The binder covered a largely hydrophobic surface of NAD(P)H-hydrate epimerase from a fungus of uncertain classification (Fungi incertae sedis), made up of an exposed strand and the helices and loops around it. The starting design, a 63-residue minibinder, paired its first strand with that target strand through backbone hydrogen bonds.

Target sequence: MSILNQRDAIKLDIDLMSDKCGFVLEQLMELAGFSVAQAISKVYPKESNSNILLCIGPGNNGGDGLVAARHLSHFGYKPKLMYPKPPKSQVFRNLLQQCSQLDIPIVEILDLEKCLKDTNVVVDALFGFGFKSPVREPFVQILDLLAKTSIPIASSNPSLILTYLISTILYAISVT

Starting design: MLDDEVFALRKYYYDKDGDIKSRYLVVVAKEDKAVVFLFDENSFEFYEIPKEDVEKAKKEFLQ

Computed backbone of the complex, before any changes:
Amino acid sequence: MSILNQRDAIKLDIDLMSDKCGFVLEQLMELAGFSVAQAISKVYPKESNSNILLCIGPGNNGGDGLVAARHLSHFGYKPKLMYPKPPKSQVFRNLLQQCSQLDIPIVEILDLEKCLKDTNVVVDALFGFGFKSPVREPFVQILDLLAKTSIPIASSNPSLILTYLISTILYAISVT
Amino acid sequence: MLDDEVFALRKYYYDKDGDIKSRYLVVVAKEDKAVVFLFDENSFEFYEIPKEDVEKAKKEFLQ
Repeated sequence: MSILNQRDAIKLDIDLMSDKCGFVLEQLMELAGFSVAQAISKVYPKESNSNILLCIGPGNNGGDGLVAARHLSHFGYKPKLMYPKPPKSQVFRNLLQQCSQLDIPIVEILDLEKCLKDTNVVVDALFGFGFKSPVREPFVQILDLLAKTSIPIASSNPSLILTYLISTILYAISVT
Repeated sequence: MLDDEVFALRKYYYDKDGDIKSRYLVVVAKEDKAVVFLFDENSFEFYEIPKEDVEKAKKEFLQ
């Protein structure tokens, strides 16, 4: 049936951060965000896709997105951030500071439509899989523009959900 | 994660009630074949195509 569902994935993160395993949230975010950046680099070569817009939500998915932006910059891409509601937590402020040190700009929402015209790929780190309406401002405005665009929107939501969707499906189907 | 090439695309849309929703395209490519998954919160389907047809599937998803 399912090798790893969402509840088991959440439990795994808790176990990894337990005293027995000793992982901290920042380490898990680093692994997830690097995986997103690697996936983007394999599918969208920087030579024709250097202009990446990352849409960053306030939760842990957003943290993964900030890590991905930093790695994409190191890979030679030109990332920009749409980050309308940065949380106050030190973890996210540190991640944002790391992006700032690489001169990764934050796009103002008023400039988002213009920015999209110059964007090759959008990386969506706004919300997790299965988000629910209604969505609050300023995210409504962002999603309206994303719904109208034909620019590819690559999901960074979440490398963990992609992992167990893919693992469960591939294992169950037996690809020939 | 695996030896396969994997990527995911998301498309936002408004449903009949005016609520914003999203659906996903996930492609798993291995050798000369690819499995394409199309899903949202209510539906799930998949099919196999030649790997060279992946770009066509991506274009159809984005339109």

All structures and changes in binding were predicted by computer, and none was measured experimentally. Each candidate was made from the working design, the best one up to that point, and compared with it.

The first candidate carried Y13R, replacing a first-strand tyrosine that only grazed target Ala147. It was predicted to bind more weakly and could not be placed reliably on the target. So small a contact does not explain the loss, although the tyrosine may have supported the binder's own fold.

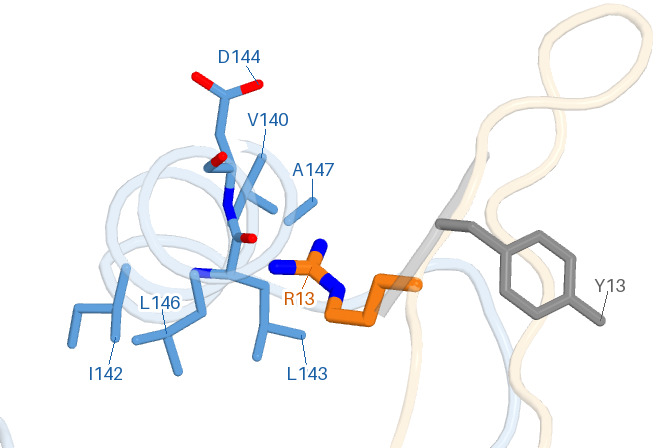
Y13R overlaid on the earlier pose near target Leu143, Asp144 and Ala147, with the old side chain gray, the new one orange and target residues blue. Only one of the repeated predictions is pictured each time, with dashes for its possible hydrogen bonds; a bond that most other predictions lack is treated as absent in the text.

R10Y altered the middle of the same strand. Binder Arg10 formed a salt bridge with target Asp124, hydrogen-bonded to the Phe127 backbone, lay against Phe131 and paired its backbone with Ile153. Predicted binding weakened, and no dependable bound arrangement emerged. A rigid aromatic ring may fit poorly beside Asp124.

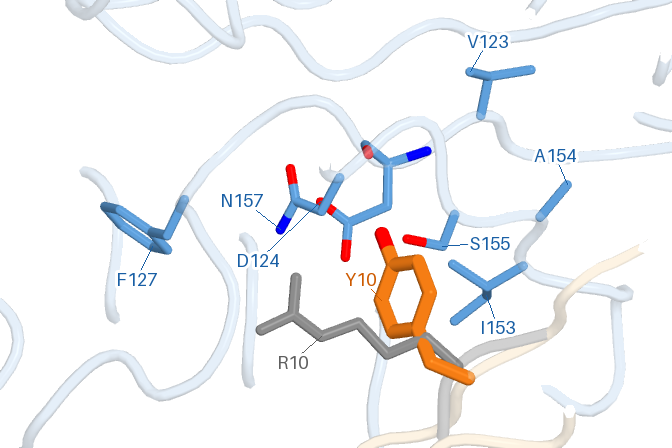
R10Y overlaid on the earlier pose, with target Asp124, Phe127 and Ile153.

The next candidate combined L2A, V6L and R10P. Besides the same arginine, it changed binder Leu2, a loop residue without a lasting contact, and Val6, which brushed target Ala39. It was predicted to bind more weakly, with its position left uncertain. Proline lacks an amide hydrogen and could have disrupted strand pairing, though its effect was not isolated.

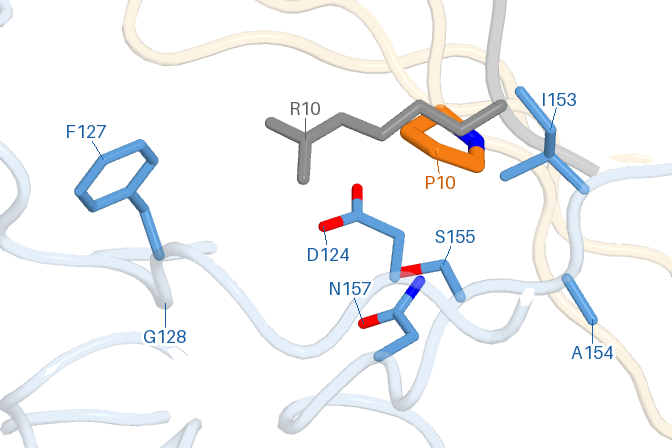
R10P beside target Asp124, Ile153 and Ser155.

R10K, F37I and F39W changed binder Arg10 along with two third-strand residues: Phe37, which had no stable target partner, and Phe39, which rested on target Phe129. Predicted binding was about the same, and the mutations were not kept. In a shifted pose, Lys10 preserved the salt bridge and backbone pairing, and Trp39 still met Phe129, while contacts with target Phe131 and Ser133 lapsed. Similar chemistry apparently served much the same roles.

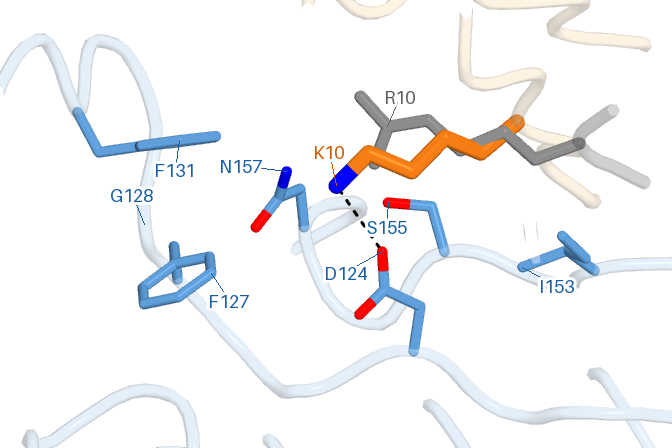
R10K with target Asp124, Phe131 and Ile153.

I20V, F37H and L62A came next. Binder Ile20, on the second strand, touched target Leu143 and made a backbone hydrogen bond to Ser133; Phe37 was unengaged, and Leu62, in the binder's helix, lay against target Pro152. The candidate was predicted to bind about as tightly and was set aside. As the pose moved, Val20 kept both interactions and added target Phe131, His37 reached Tyr164, and Ala62 met Ser150. These rearranged contacts brought no evident net benefit.

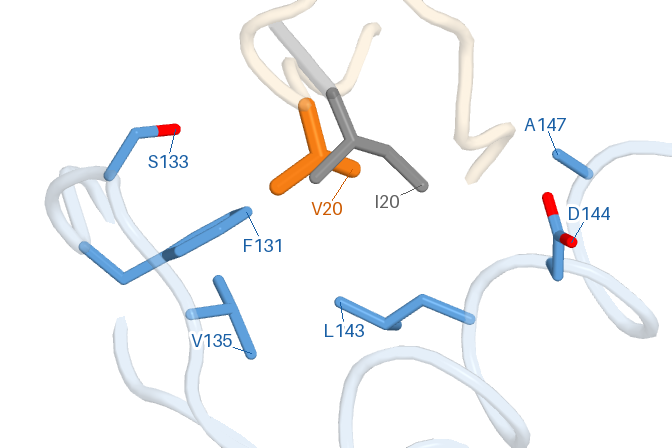
I20V near target Phe131, Ser133 and Leu143.

A8V, Y24V and F39G affected three strands. Binder Ala8 paired its backbone with target Ser155, Tyr24 touched Phe129 and Ser155, and Phe39 also leaned on Phe129. This combination was predicted to bind more weakly and gave no trustworthy pose. Stripping two rings from around Phe129 is a plausible cause, and glycine may also have destabilized the binder's sheet.

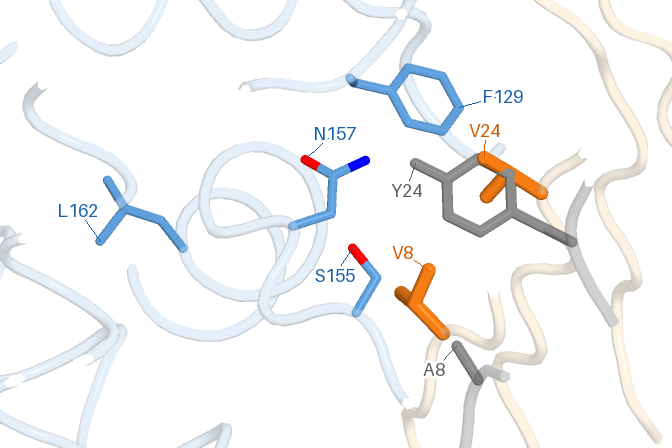
A8V and Y24V with target Phe129 and Ser155.

Y12H replaced a first-strand tyrosine that hydrogen-bonded to target Asp124 and nestled among Phe131, Leu143, Leu146 and Ala147. Weaker binding was predicted, and the complex could not be modelled with confidence. Histidine, shorter and more polar, probably could not both fill this hydrophobic pocket and reach the aspartate.

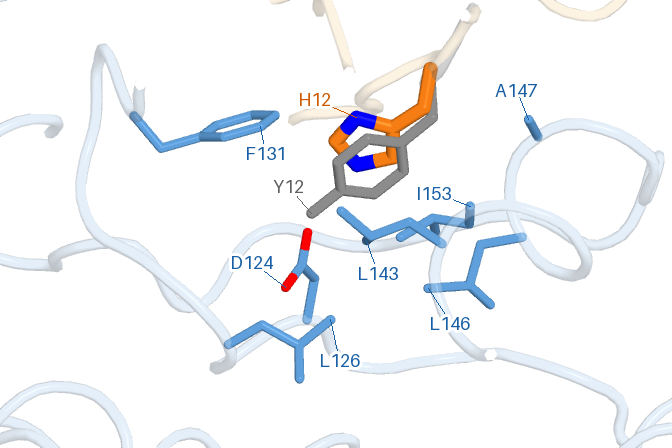
Y12H overlaid on the earlier pose among target Asp124, Phe131, Leu143 and Leu146.

E5F changed a glutamate near the start of the first strand that had no consistent contact with the target. The candidate was predicted to bind far more tightly and became the working design. Phe5 settled against target Lys42 and Val43, probably because a ring can cover the valine and the lysine's hydrocarbon stem. The pose shifted, bringing binder Asp3 and Asp4 to Lys42 and Val6 to target Pro158, while Arg10 lost its hydrogen bond to Phe127.

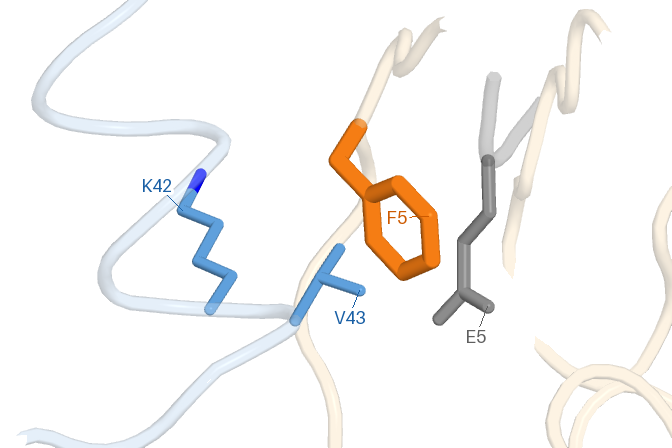
E5F beside target Lys42 and Val43.

F7I, R10K and L62F were then made together. Binder Phe7 touched target Ala39, Ile40, Val43, Tyr44 and Ala154; Arg10 engaged Asp124, Phe131 and Ile153; and Leu62 met Pro152. The result was predicted to bind more tightly, and all three were carried forward. Ile7 retained Ala39, Val43 and Tyr44, Lys10 kept the salt bridge and backbone pairing while lying along Asp124 and Ile153, and Phe62 stayed on Pro152. Isoleucine's preference for strands or the ring's fit against proline may have helped, but no single mutation can be credited.

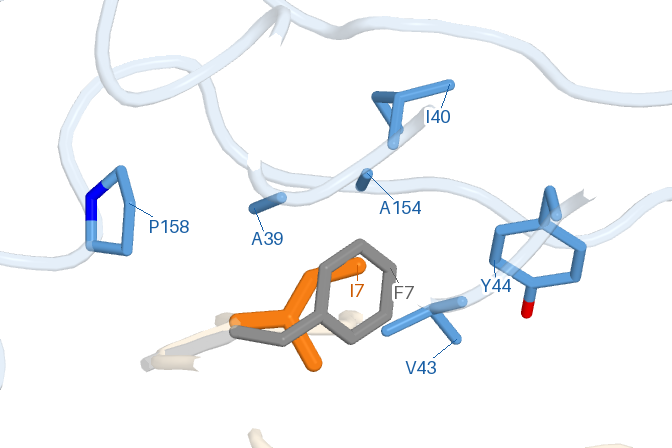
F7I among target Ala39, Val43, Tyr44 and Ala154.

Another candidate combined D4P, K10R and F46Q. The backbone of binder loop residue Asp4 hydrogen-bonded to target Lys42, Lys10 engaged Asp124 and Ile153, and fourth-strand Phe46 made no regular contact. It was predicted to bind more weakly. In a shifted pose, Pro4 kept the hydrogen bond, Arg10 held the salt bridge and regained target Phe131, and Gln46 skimmed target Met1. Binder Val6 and Ala8 left target Pro158, which may have mattered, as might removing a ring from the binder's fold.

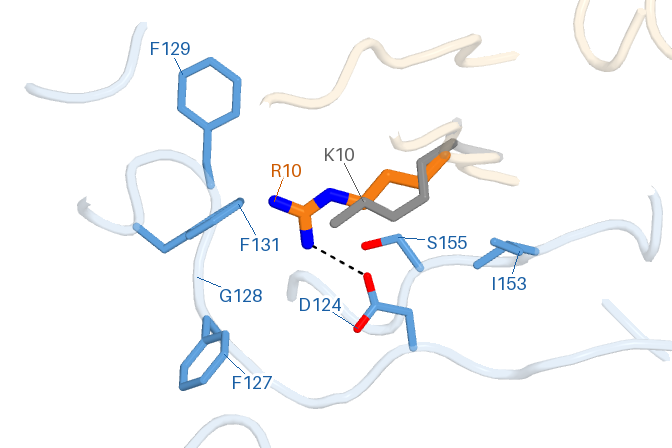
K10R with target Asp124, Phe131 and Ile153.

V26I enlarged a second-strand valine that touched target Leu165. Predicted binding hardly changed, so valine stayed. Ile26 met target Ile161 and Leu162 instead, while binder Val6 lost Leu162, suggesting an even exchange of hydrophobic contacts.

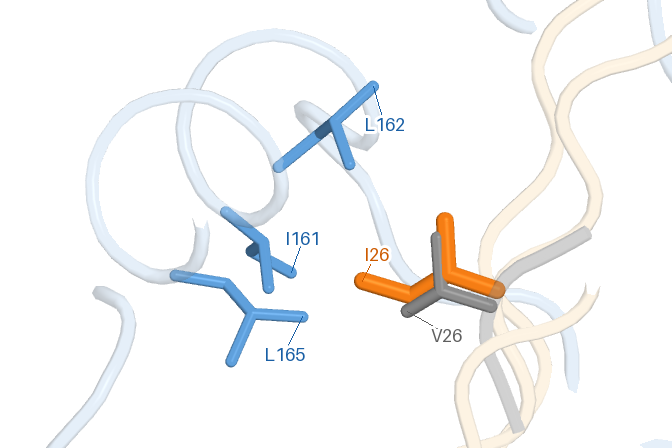
V26I near target Ile161, Leu162 and Leu165.

F5Y, V6Y and K10N all fell on the first strand, where Phe5 covered target Lys42 and Val43, Val6 touched Pro158 and Leu162, and Lys10 bridged to Asp124. This candidate was predicted to bind far more weakly. Tyr5 kept its partners, but Tyr6 made only glancing contacts, and Asn10 exchanged the salt bridge and side-chain packing for a hydrogen bond to Asp124. Poorer packing at binder positions 6 and 10 could each have contributed.

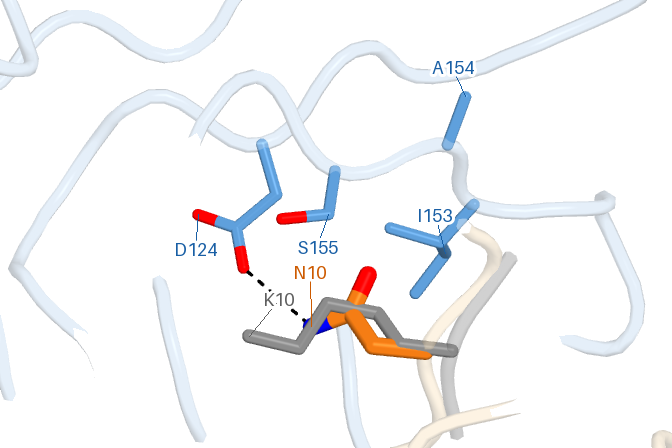
K10N beside target Asp124 and Ile153.

K10I alone removed the charge of the binder lysine that lay against target Asp124 and Ile153. It was predicted to bind about equally well, and lysine was retained. Ile10 kept the backbone pairing and fitted against target Asp124, Ile153 and Ser155, while binder Tyr12 gained Phe131 and Ile153. The salt bridge thus appeared dispensable when a strand-favoring side chain supplied packing in its place.

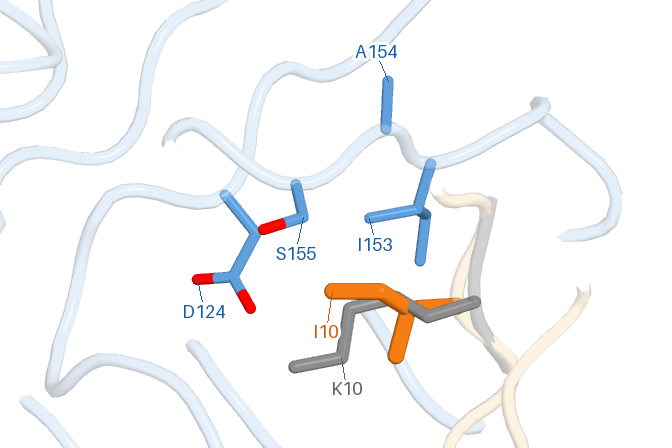
K10I with target Asp124, Ile153 and Ser155.

D4G, Y24H and F62L changed binder Asp4, bonded through its backbone to target Lys42; Tyr24, which now touched Phe129 and Ile161; and Phe62, resting on Pro152. Much weaker binding was predicted. Gly4 let go of Lys42, His24 kept only Phe129, and Leu62 remained on Pro152, while binder Lys58 lost a hydrogen bond to the target Val43 backbone. A looser loop and a smaller ring at position 24 are both possible causes.

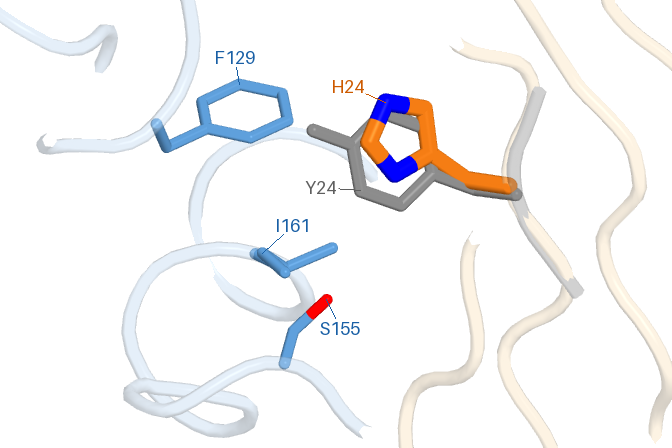
Y24H near target Phe129, Ser155 and Ile161.

V6A, I20F and Y24E replaced binder residues lying on hydrophobic parts of the target: Val6 on Pro158 and Leu162, Ile20 on Leu143, and Tyr24 on Phe129 and Ile161. The candidate was predicted to bind far more weakly. The pose moved, Ala6 met target Ile166, Phe20 stayed on Leu143, and Glu24 had no persistent partner. A carboxylate probably suited that nonpolar patch poorly, although its effect was not separated from the others.

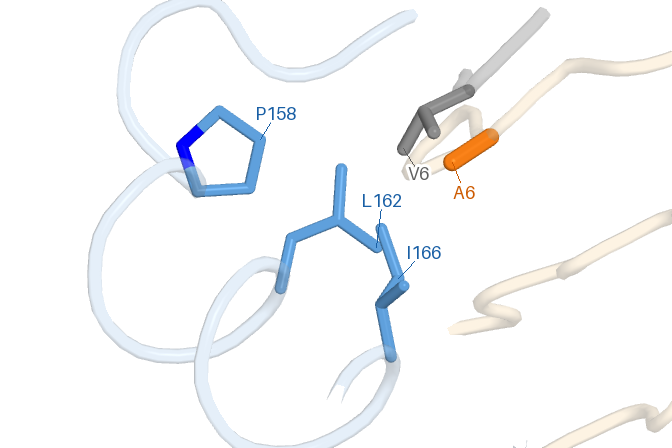
V6A with target Pro158, Leu162 and Ile166.

M1N, V6T and F37E changed the binder's unengaged Met1, its Val6 on target Pro158 and Leu162, and its Phe37, which by now touched target Leu162, Leu165 and Ile169. This candidate was predicted to bind more tightly and became the working design. In a shifted pose, Asn1 grazed target Lys42, Thr6 met Ile161, and Glu37 lay against Ile3, while binder Ala8 and Tyr24 gained target Leu160. The new seating may account for the gain, but the contacts do not single out a cause.

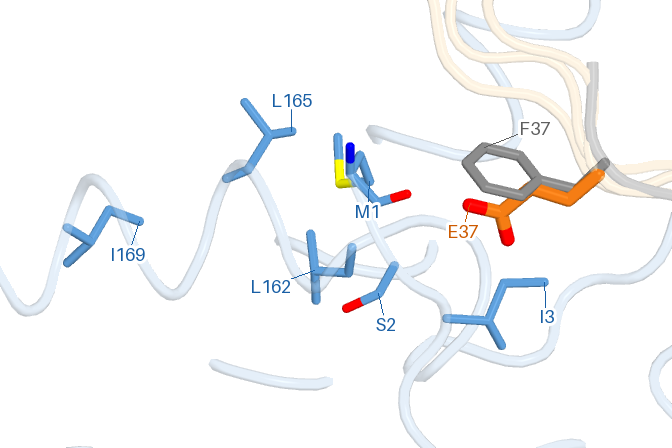
F37E with target Ile3, Leu162, Leu165 and Ile169.

That candidate was the best overall. It carried M1N, E5F, V6T, F7I, R10K, F37E and L62F, had a confidently modelled interface, and was predicted to bind far more tightly than the starting design.

Final design: NLDDFTIALKKYYYDKDGDIKSRYLVVVAKEDKAVVELFDENSFEFYEIPKEDVEKAKKEFFQ

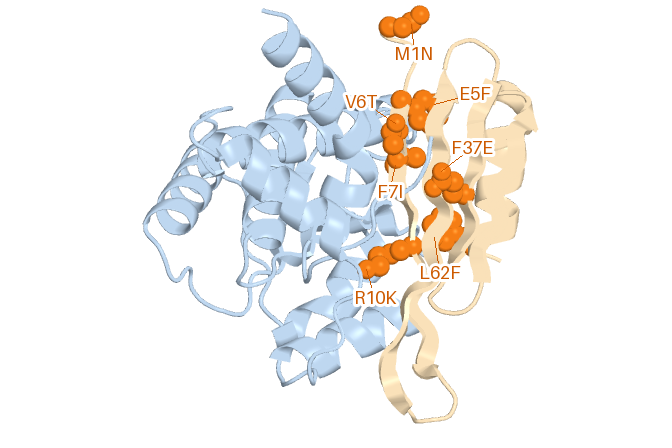
The final complex, with the target pale blue, the binder pale orange and side chains that differ from the start shown as orange spheres.

Against this target, the predictions favored a binder strand paired through positions 8 and 10 with target Ser155 and Ile153, with hydrophobic anchors toward both ends. The clearest gain came from phenylalanine at binder position 5, over target Lys42 and Val43, with a nonpolar residue at 7 on the same patch. At the other end, tyrosine was preferred to histidine at 12, where it reached target Asp124 from a hydrophobic pocket. Position 10 accepted lysine, arginine or isoleucine, so fit seemed to matter more than charge. The best design also kept rings at binder positions 24 and 39 around target Phe129, phenylalanine at 62 on Pro152, and a small branched residue at 6, though the evidence for these came only from combined mutations.

The predictions disfavored tyrosine at binder position 10 and arginine at 13. Less certainly, because other mutations accompanied them, they also argued against proline or asparagine at 10, a bulky ring at 6, glycine at 4 or 39, and smaller or charged replacements for the binder's Tyr24.